User: The target is a TonB C-terminal domain-containing protein from Asticcacaulis.

Target sequence: MKTGALLVAIVVYTAAGEPGFVRAENLVLLDRPSIPDLFKEQQMHSDIEATGKSFEVVCVIGSSGYLQNCIAFDEGYPDKAYVRNVREYMQTWRYGTRSKTGESVVGKKARFRWQYTLQ

Starting nanobody, numbered sequentially: EVQLVESGGGLVQPGGSLRLSCAASGGTFSDDAMGWFRQAPGKEREFVAAISWILEATAYADSVKGRFTISADNSKNTAYLQMNSLKPEDTAVYYCAKGKSFSDGDWGQGTLVTVSS

Here is the predicted structure of the unmutated complex.
Amino acid sequence: MKTGALLVAIVVYTAAGEPGFVRAENLVLLDRPSIPDLFKEQQMHSDIEATGKSFEVVCVIGSSGYLQNCIAFDEGYPDKAYVRNVREYMQTWRYGTRSKTGESVVGKKARFRWQYTLQ
Amino acid sequence: EVQLVESGGGLVQPGGSLRLSCAASGGTFSDDAMGWFRQAPGKEREFVAAISWILEATAYADSVKGRFTISADNSKNTAYLQMNSLKPEDTAVYYCAKGKSFSDGDWGQGTLVTVSS
Repeated sequence: MKTGALLVAIVVYTAAGEPGFVRAENLVLLDRPSIPDLFKEQQMHSDIEATGKSFEVVCVIGSSGYLQNCIAFDEGYPDKAYVRNVREYMQTWRYGTRSKTGESVVGKKARFRWQYTLQ
Repeated sequence: EVQLVESGGGLVQPGGSLRLSCAASGGTFSDDAMGWFRQAPGKEREFVAAISWILEATAYADSVKGRFTISADNSKNTAYLQMNSLKPEDTAVYYCAKGKSFSDGDWGQGTLVTVSS
């Protein structure tokens, strides 16, 4: 019986100095709802090759601090619900409109890295 | 329904260049990412490059950085992959994909690129 992929880590990287981007670790998280039932463990129809893989999601920080226009640069695996659910969940996150160093982040982009792990 | 048609594949010598095109019809071009993937015989399909117009962002696989350049022309609903300094290991069928994620996106049928002496 195959185990499903689990949402693992929200480890955030952005190259320093990338125009129009803010490093996600410099964002002030204000609200992130609990993981919805849509992210319950799912059996992946693909095999163990997904273990250890990751993908990035890039979003714009909206004027109310919500992530918007999130696009996943994923590997194209056929588990449509997983990546779609990640994108939709991230758009429920709300950040402060200023970074930890006081700069406005509205309209800037942030990169988030998600990683598959078999359980 | 979105349809994606790849073109520009062919036979090329190592060190050569090739430009792939992916023309999209149907759907909304500017809101999605366009991406290129490739699959060599006996291997898993792998990500090559992607571009989002609205995010003004690109991404590349490490194996192609510095050699491949993705671009898009929104007026033609077309994405391009410029492939320079081609190597035999770049031989694959190249697929175009479009969506807000590629797992949940639309895919072309592929164009073959062969890099051989």

All structures and binding effects here are computed predictions, not laboratory measurements.

What is the expected binding outcome of W53E/S101D relative to the starting design?

Expert: Binding is likely impaired. Position 53, in the binder's CDR2, has no steady contact with either side chain. In CDR3, S101 rests against target V83, whereas D101 lies against R84 and R87 on the same helix and forms a salt bridge with R87. However, binder R45, F102 and S103 lose backbone-mediated hydrogen bonds to the target's D74–G76 loop, which may outweigh the new charge pair. The starting design remains the parent.

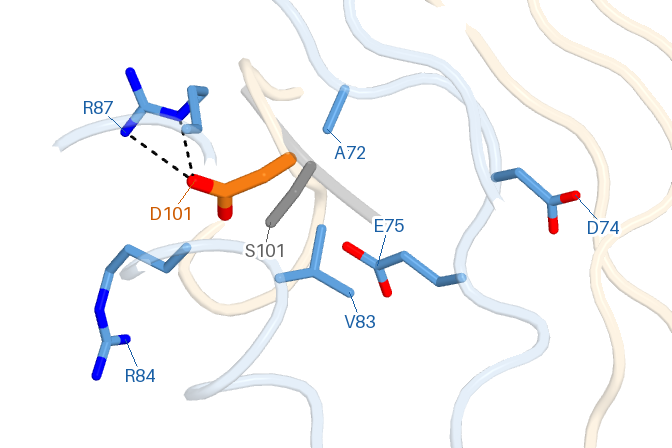
S101D near target V83, R84 and R87, with the old side chain gray, the new one orange and target residues blue. The close-ups each come from a single predicted structure, whose polar contacts are dashed; the text counts only contacts that most of the models share.

User: Will K100V let the binder engage the target more strongly?

Expert: No, the prediction is less strongly, so K100 stays. Both lysine and valine at this CDR3 position form a backbone hydrogen bond with target A72 and touch R87, and binder A57 even gains contact with target F21. The contacts don't explain the decline.

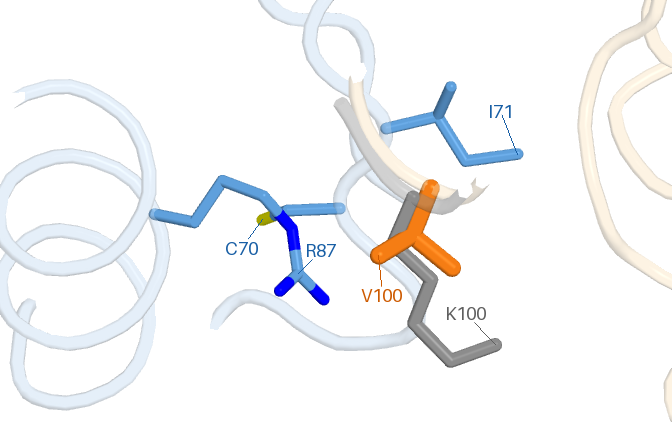
K100V beside target C70, I71 and R87.

User: A33K/A50S: keep or toss, binding-wise?

Expert: Toss; predicted binding worsens greatly, and the complex has no reliable model. In the parent, CDR1's A33 only grazes target I71 and F73, while CDR2's A50 sits against F73. A long, charged lysine and a polar serine may suit this hydrophobic strand poorly, though their effects can't be separated.

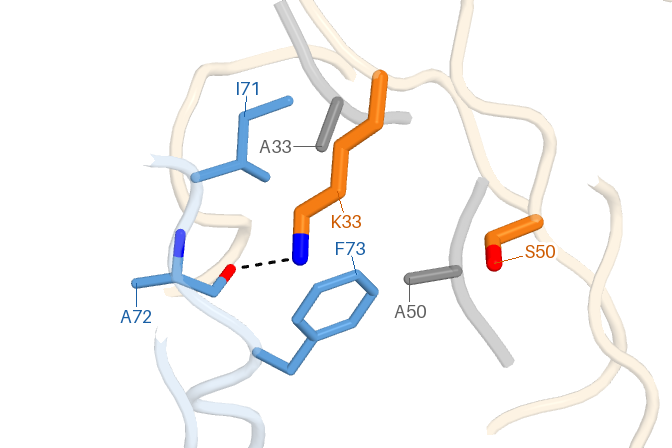
A33K and A50S with target I71, A72 and F73.

User: Would you expect A33W/D104Y to loosen this binder's hold on the target?

Expert: Yes, it is predicted to loosen sharply, so both swaps are dropped. The binding arrangement is too uncertain to read new contacts from. Tryptophan adds bulk where alanine just reaches target I71 and F73. Tyrosine removes the charge of CDR3's D104, which touches target K80 and forms a salt bridge with R84. Either could be responsible.

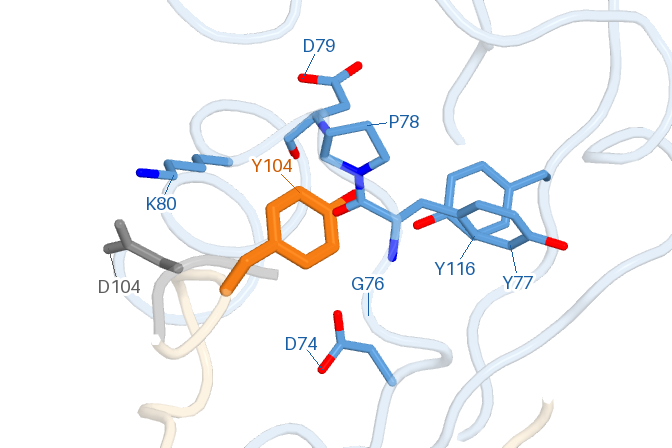
D104Y laid onto the parent's pose, near target D74, Y77 and K80.

User: Briefly: S103T and binding?

Expert: It is predicted to impair it, so serine stays. Threonine keeps this CDR3 residue's hydrogen bonds to target D74, but lies against K80 instead of G76. The binder's framework R45 also loses its hydrogen bond to the G76 backbone. The extra methyl group may shift how the binder sits on this loop.

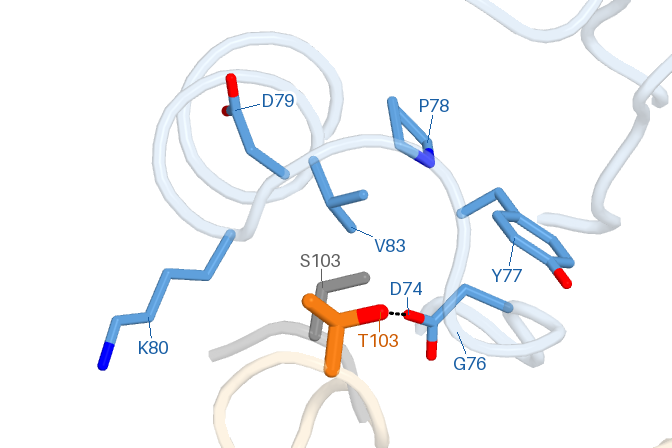
S103T among target D74, G76 and K80.

User: Can you tell me whether W53E/I54Y improves or worsens binding to the target?

Expert: It improves predicted binding, and this design becomes the parent. Position 53 still has no steady contact. Next to it, I54 only brushes target N69 and I71, whereas Y54 rests on N69 and hydrogen-bonds to it. Binder K100 also gains contact with target I71, and S103 with Y77. A long side chain with a polar tip plausibly suits asparagine, but the gain belongs to the pair of swaps.

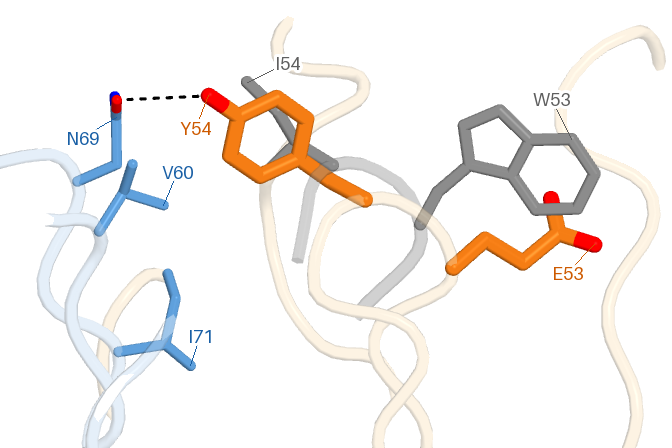
I54Y and W53E near target V60, N69 and I71.

User: How is S101K expected to bind relative to the new parent?

Expert: Likely far worse, with no dependable placement on the target, so it is discarded. Serine touches target V83, on a helix that also carries R84 and R87. Lysine would bring a positive charge close to those arginines, making repulsion a reasonable explanation.

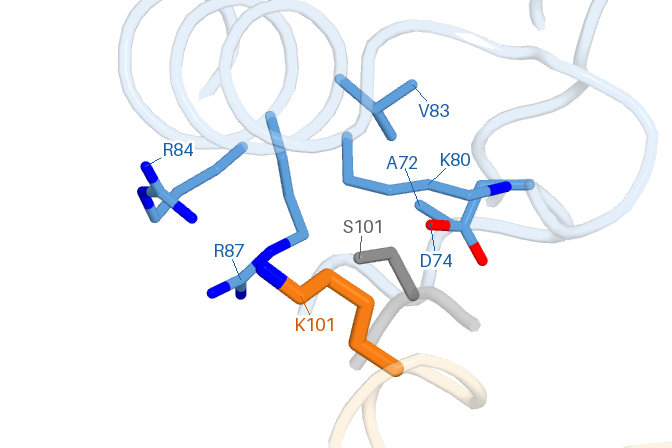
S101K near target K80, V83, R84 and R87.

User: Will S101N/F102Y let the binder engage the target more strongly?

Expert: No, far less strongly in the predictions, and the parent stands. N101 touches target R84 rather than V83. Binder F102 lies against target F73 and D74, with a backbone hydrogen bond to D74, but Y102 retains only the F73 contact. Elsewhere, binder A33 loses target F73, and both R45 and S103 lose G76. Together the swaps seem to unseat CDR3 from the target loop.

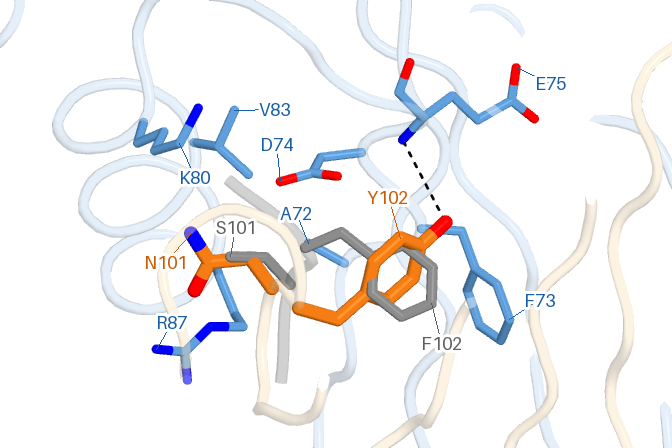
F102Y and S101N with target F73, D74 and V83.

User: S101Y/F102W: keep or toss for binding?

Expert: Toss; computed binding worsens greatly, and no trustworthy complex emerges. Both CDR3 side chains grow, where the parent has a small serine against target V83 and a phenylalanine against F73 and D74. Crowding between the target's strand and helix is plausible, though neither swap can be singled out.

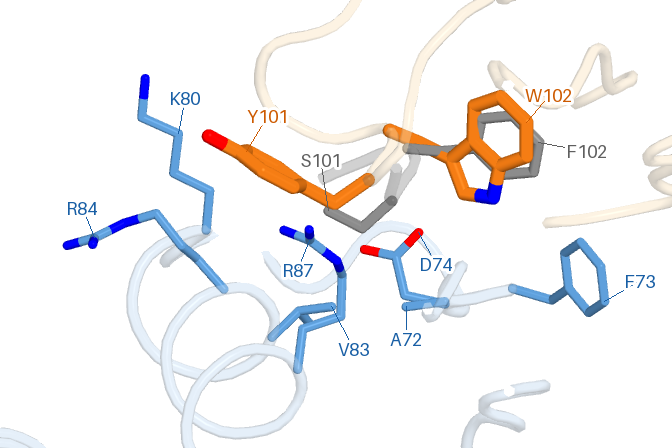
F102W and S101Y around target F73, D74, V83 and R87.

User: Would you expect S52W/S101F to loosen the binder's hold?

Expert: Yes, the predicted hold is much looser, so neither carries forward. The parent's S52, in CDR2, touches target F73, and S101 touches V83. With no convincing model the new contacts are unknown, but large rings may not fit where these serines already reach the target.

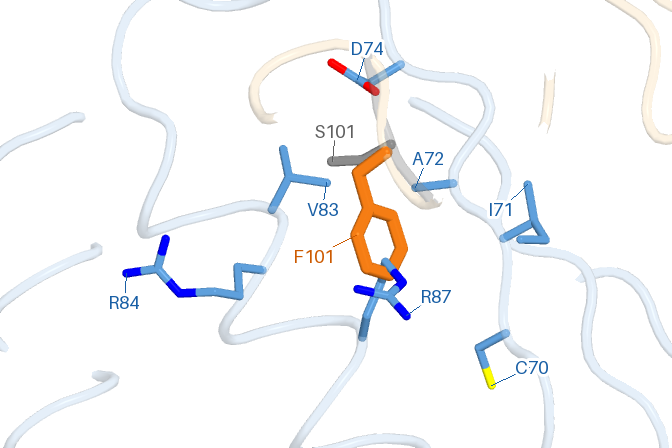
S101F laid onto the parent's pose, near target V83, R84 and R87.

User: Briefly: Y54L/S101D and binding?

Expert: It impairs predicted binding, leaving the parent unchanged. Leucine has no polar tip to hydrogen-bond with target N69 and makes no steady contact. D101 again trades target V83 for R84 and a salt bridge with R87. Binder F47 gains target D74 and S103 gains K80, but A33 loses F73, F37 loses E75, and R45 loses its bond to G76. The salt bridge apparently cannot offset these losses.

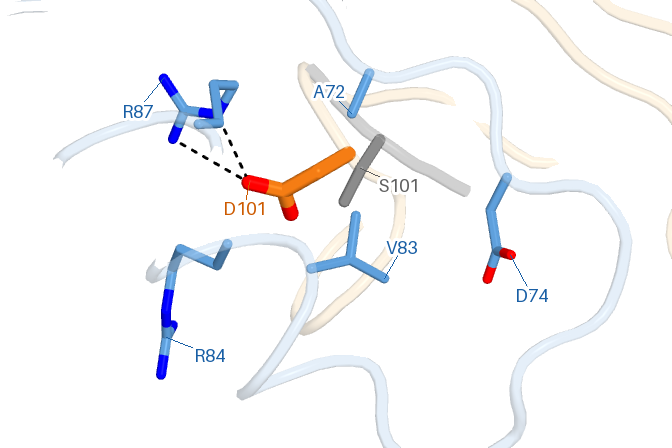
S101D beside target V83, R84 and R87.

User: Can you tell me whether A57V improves or worsens binding?

Expert: It is predicted to improve it, giving a new parent. In CDR2, alanine touches target F73, while valine reaches both F73 and F21. Its branched, hydrophobic side chain probably fills the space by these rings better. Binder S103 gains target K80 but loses V83 and a hydrogen bond to the Y77 backbone. R45 also loses its bond to target G76, so that bond is not required for a predicted gain.

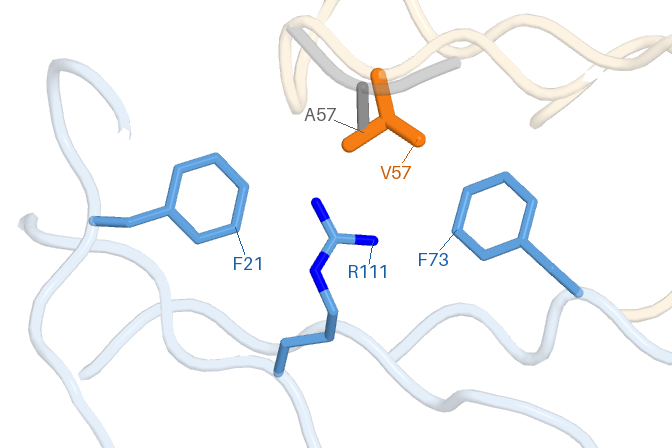
A57V with target F21, F73 and R111.

User: What binding outcome is expected for A50L/K100V relative to this parent?

Expert: Binding is likely much impaired, and both swaps are dropped. No reliable model shows what becomes of A50's contact with target F73, or K100's with A72 and R87. K100V alone was unfavorable on an earlier parent but still gave a defined complex. That suggests leucine adds to the problem, perhaps by crowding F73.

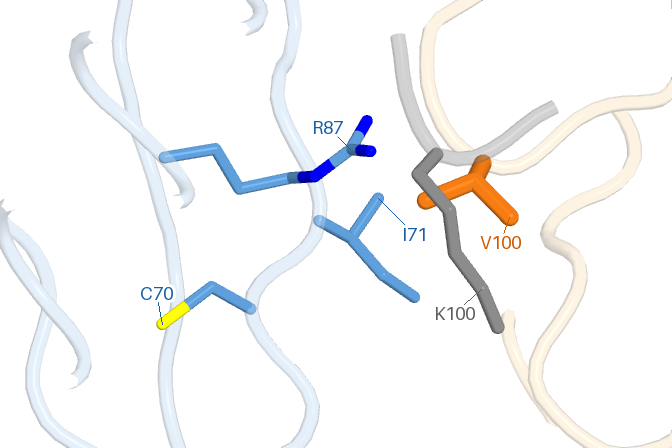
K100V near target C70, I71 and R87.

User: Will S103N let the binder engage the target more strongly?

Expert: No, it is modelled to engage far less strongly, so S103 remains. Asparagine keeps the backbone hydrogen bond to target D74 and lies against D74 and K80, but serine's other hydrogen bond to D74 disappears. Binder L55 also stops packing against target K109. Since threonine keeps the D74 bonding and still falls short, both a hydroxyl and small size seem to matter.

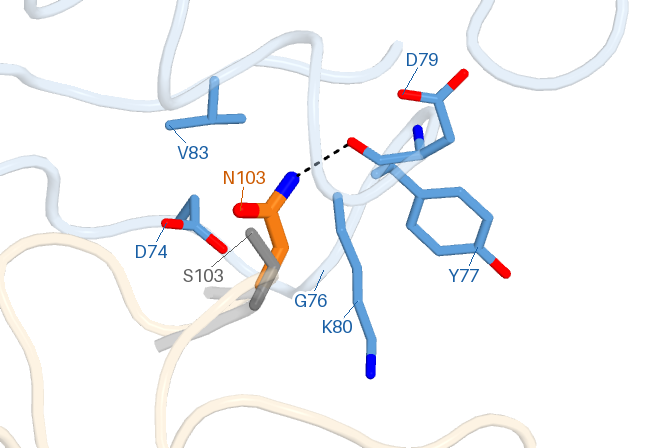
S103N among target D74, G76 and K80.

User: Y54R/S101E: keep or toss, binding-wise?

Expert: Keep; predicted binding improves, making this the parent. R54 preserves tyrosine's contact and hydrogen bond with target N69. In the previous parent, S101 only skims target A72, D74, V83 and R87, whereas E101 lies against V83 and R84 and forms a salt bridge with R87. Binder A33 gains target I71 and R45 regains its bond to G76, while F47 loses E75 and S103 loses K80. Glutamate is longer than aspartate, which may let it reach R87 without disturbing the neighboring contacts, though neither swap is tested alone.

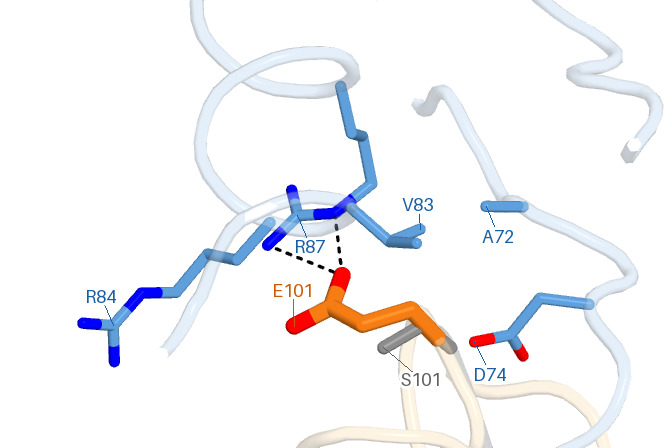
S101E with target V83, R84 and R87.

User: Would you expect V57W/K100Y to loosen this binder's hold?

Expert: Yes, greatly, according to the predictions, so the parent is retained. The complex cannot be modelled with confidence. Tryptophan may overfill valine's place against target F21 and F73, and tyrosine may disturb K100's fit against A72 and R87.

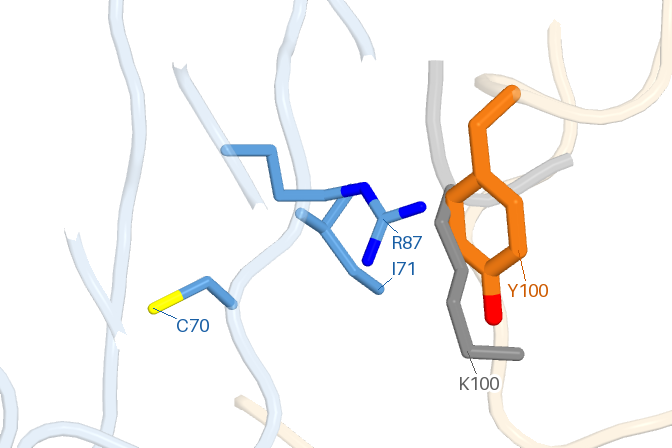
K100Y laid onto the parent's pose, beside target C70, I71 and R87.

User: Which design is best overall, and what does this target want from a binder?

Expert: The best carries W53E/I54R/A57V/S101E relative to the start. It is predicted to bind far better than the starting design, and its modelled interface is moderately confident.

Final sequence: EVQLVESGGGLVQPGGSLRLSCAASGGTFSDDAMGWFRQAPGKEREFVAAISERLEVTAYADSVKGRFTISADNSKNTAYLQMNSLKPEDTAVYYCAKGKEFSDGDWGQGTLVTVSS

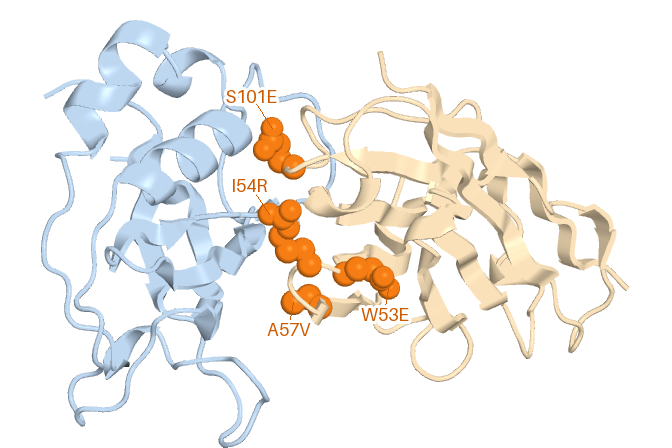
The final complex, with the target pale blue, the binder pale orange and side chains that differ from the start as orange spheres.

On the target's hydrophobic surface, the predictions favor modest nonpolar side chains: binder A33 against I71, A50 against F73, V57 against F21 and F73, and L55 against V58 and I71. At the edges, binder L55 and E56 hold target K109, and position 54 appears to suit a long hydrogen-bonding residue, arginine or tyrosine, facing N69.

In CDR3, they favor keeping K100, F102 and the small S103, which hydrogen-bond to target A72 and D74. Binder E101 and D104 supply negative charge for target R87 and R84. Framework F37, E44, R45 and W107 cover the target's E75–Y77 stretch.

The predictions argue against lysine at binder position 101, valine at 100, and threonine or asparagine at 103. Designs with aspartate or an aromatic residue at 101, or added bulk at 33, 50, 52 or 102, also fare worse, though those swaps appear only in pairs. Overall, the favored binder fills space modestly and matches the target helix's positive charge while keeping its hold on the D74 loop.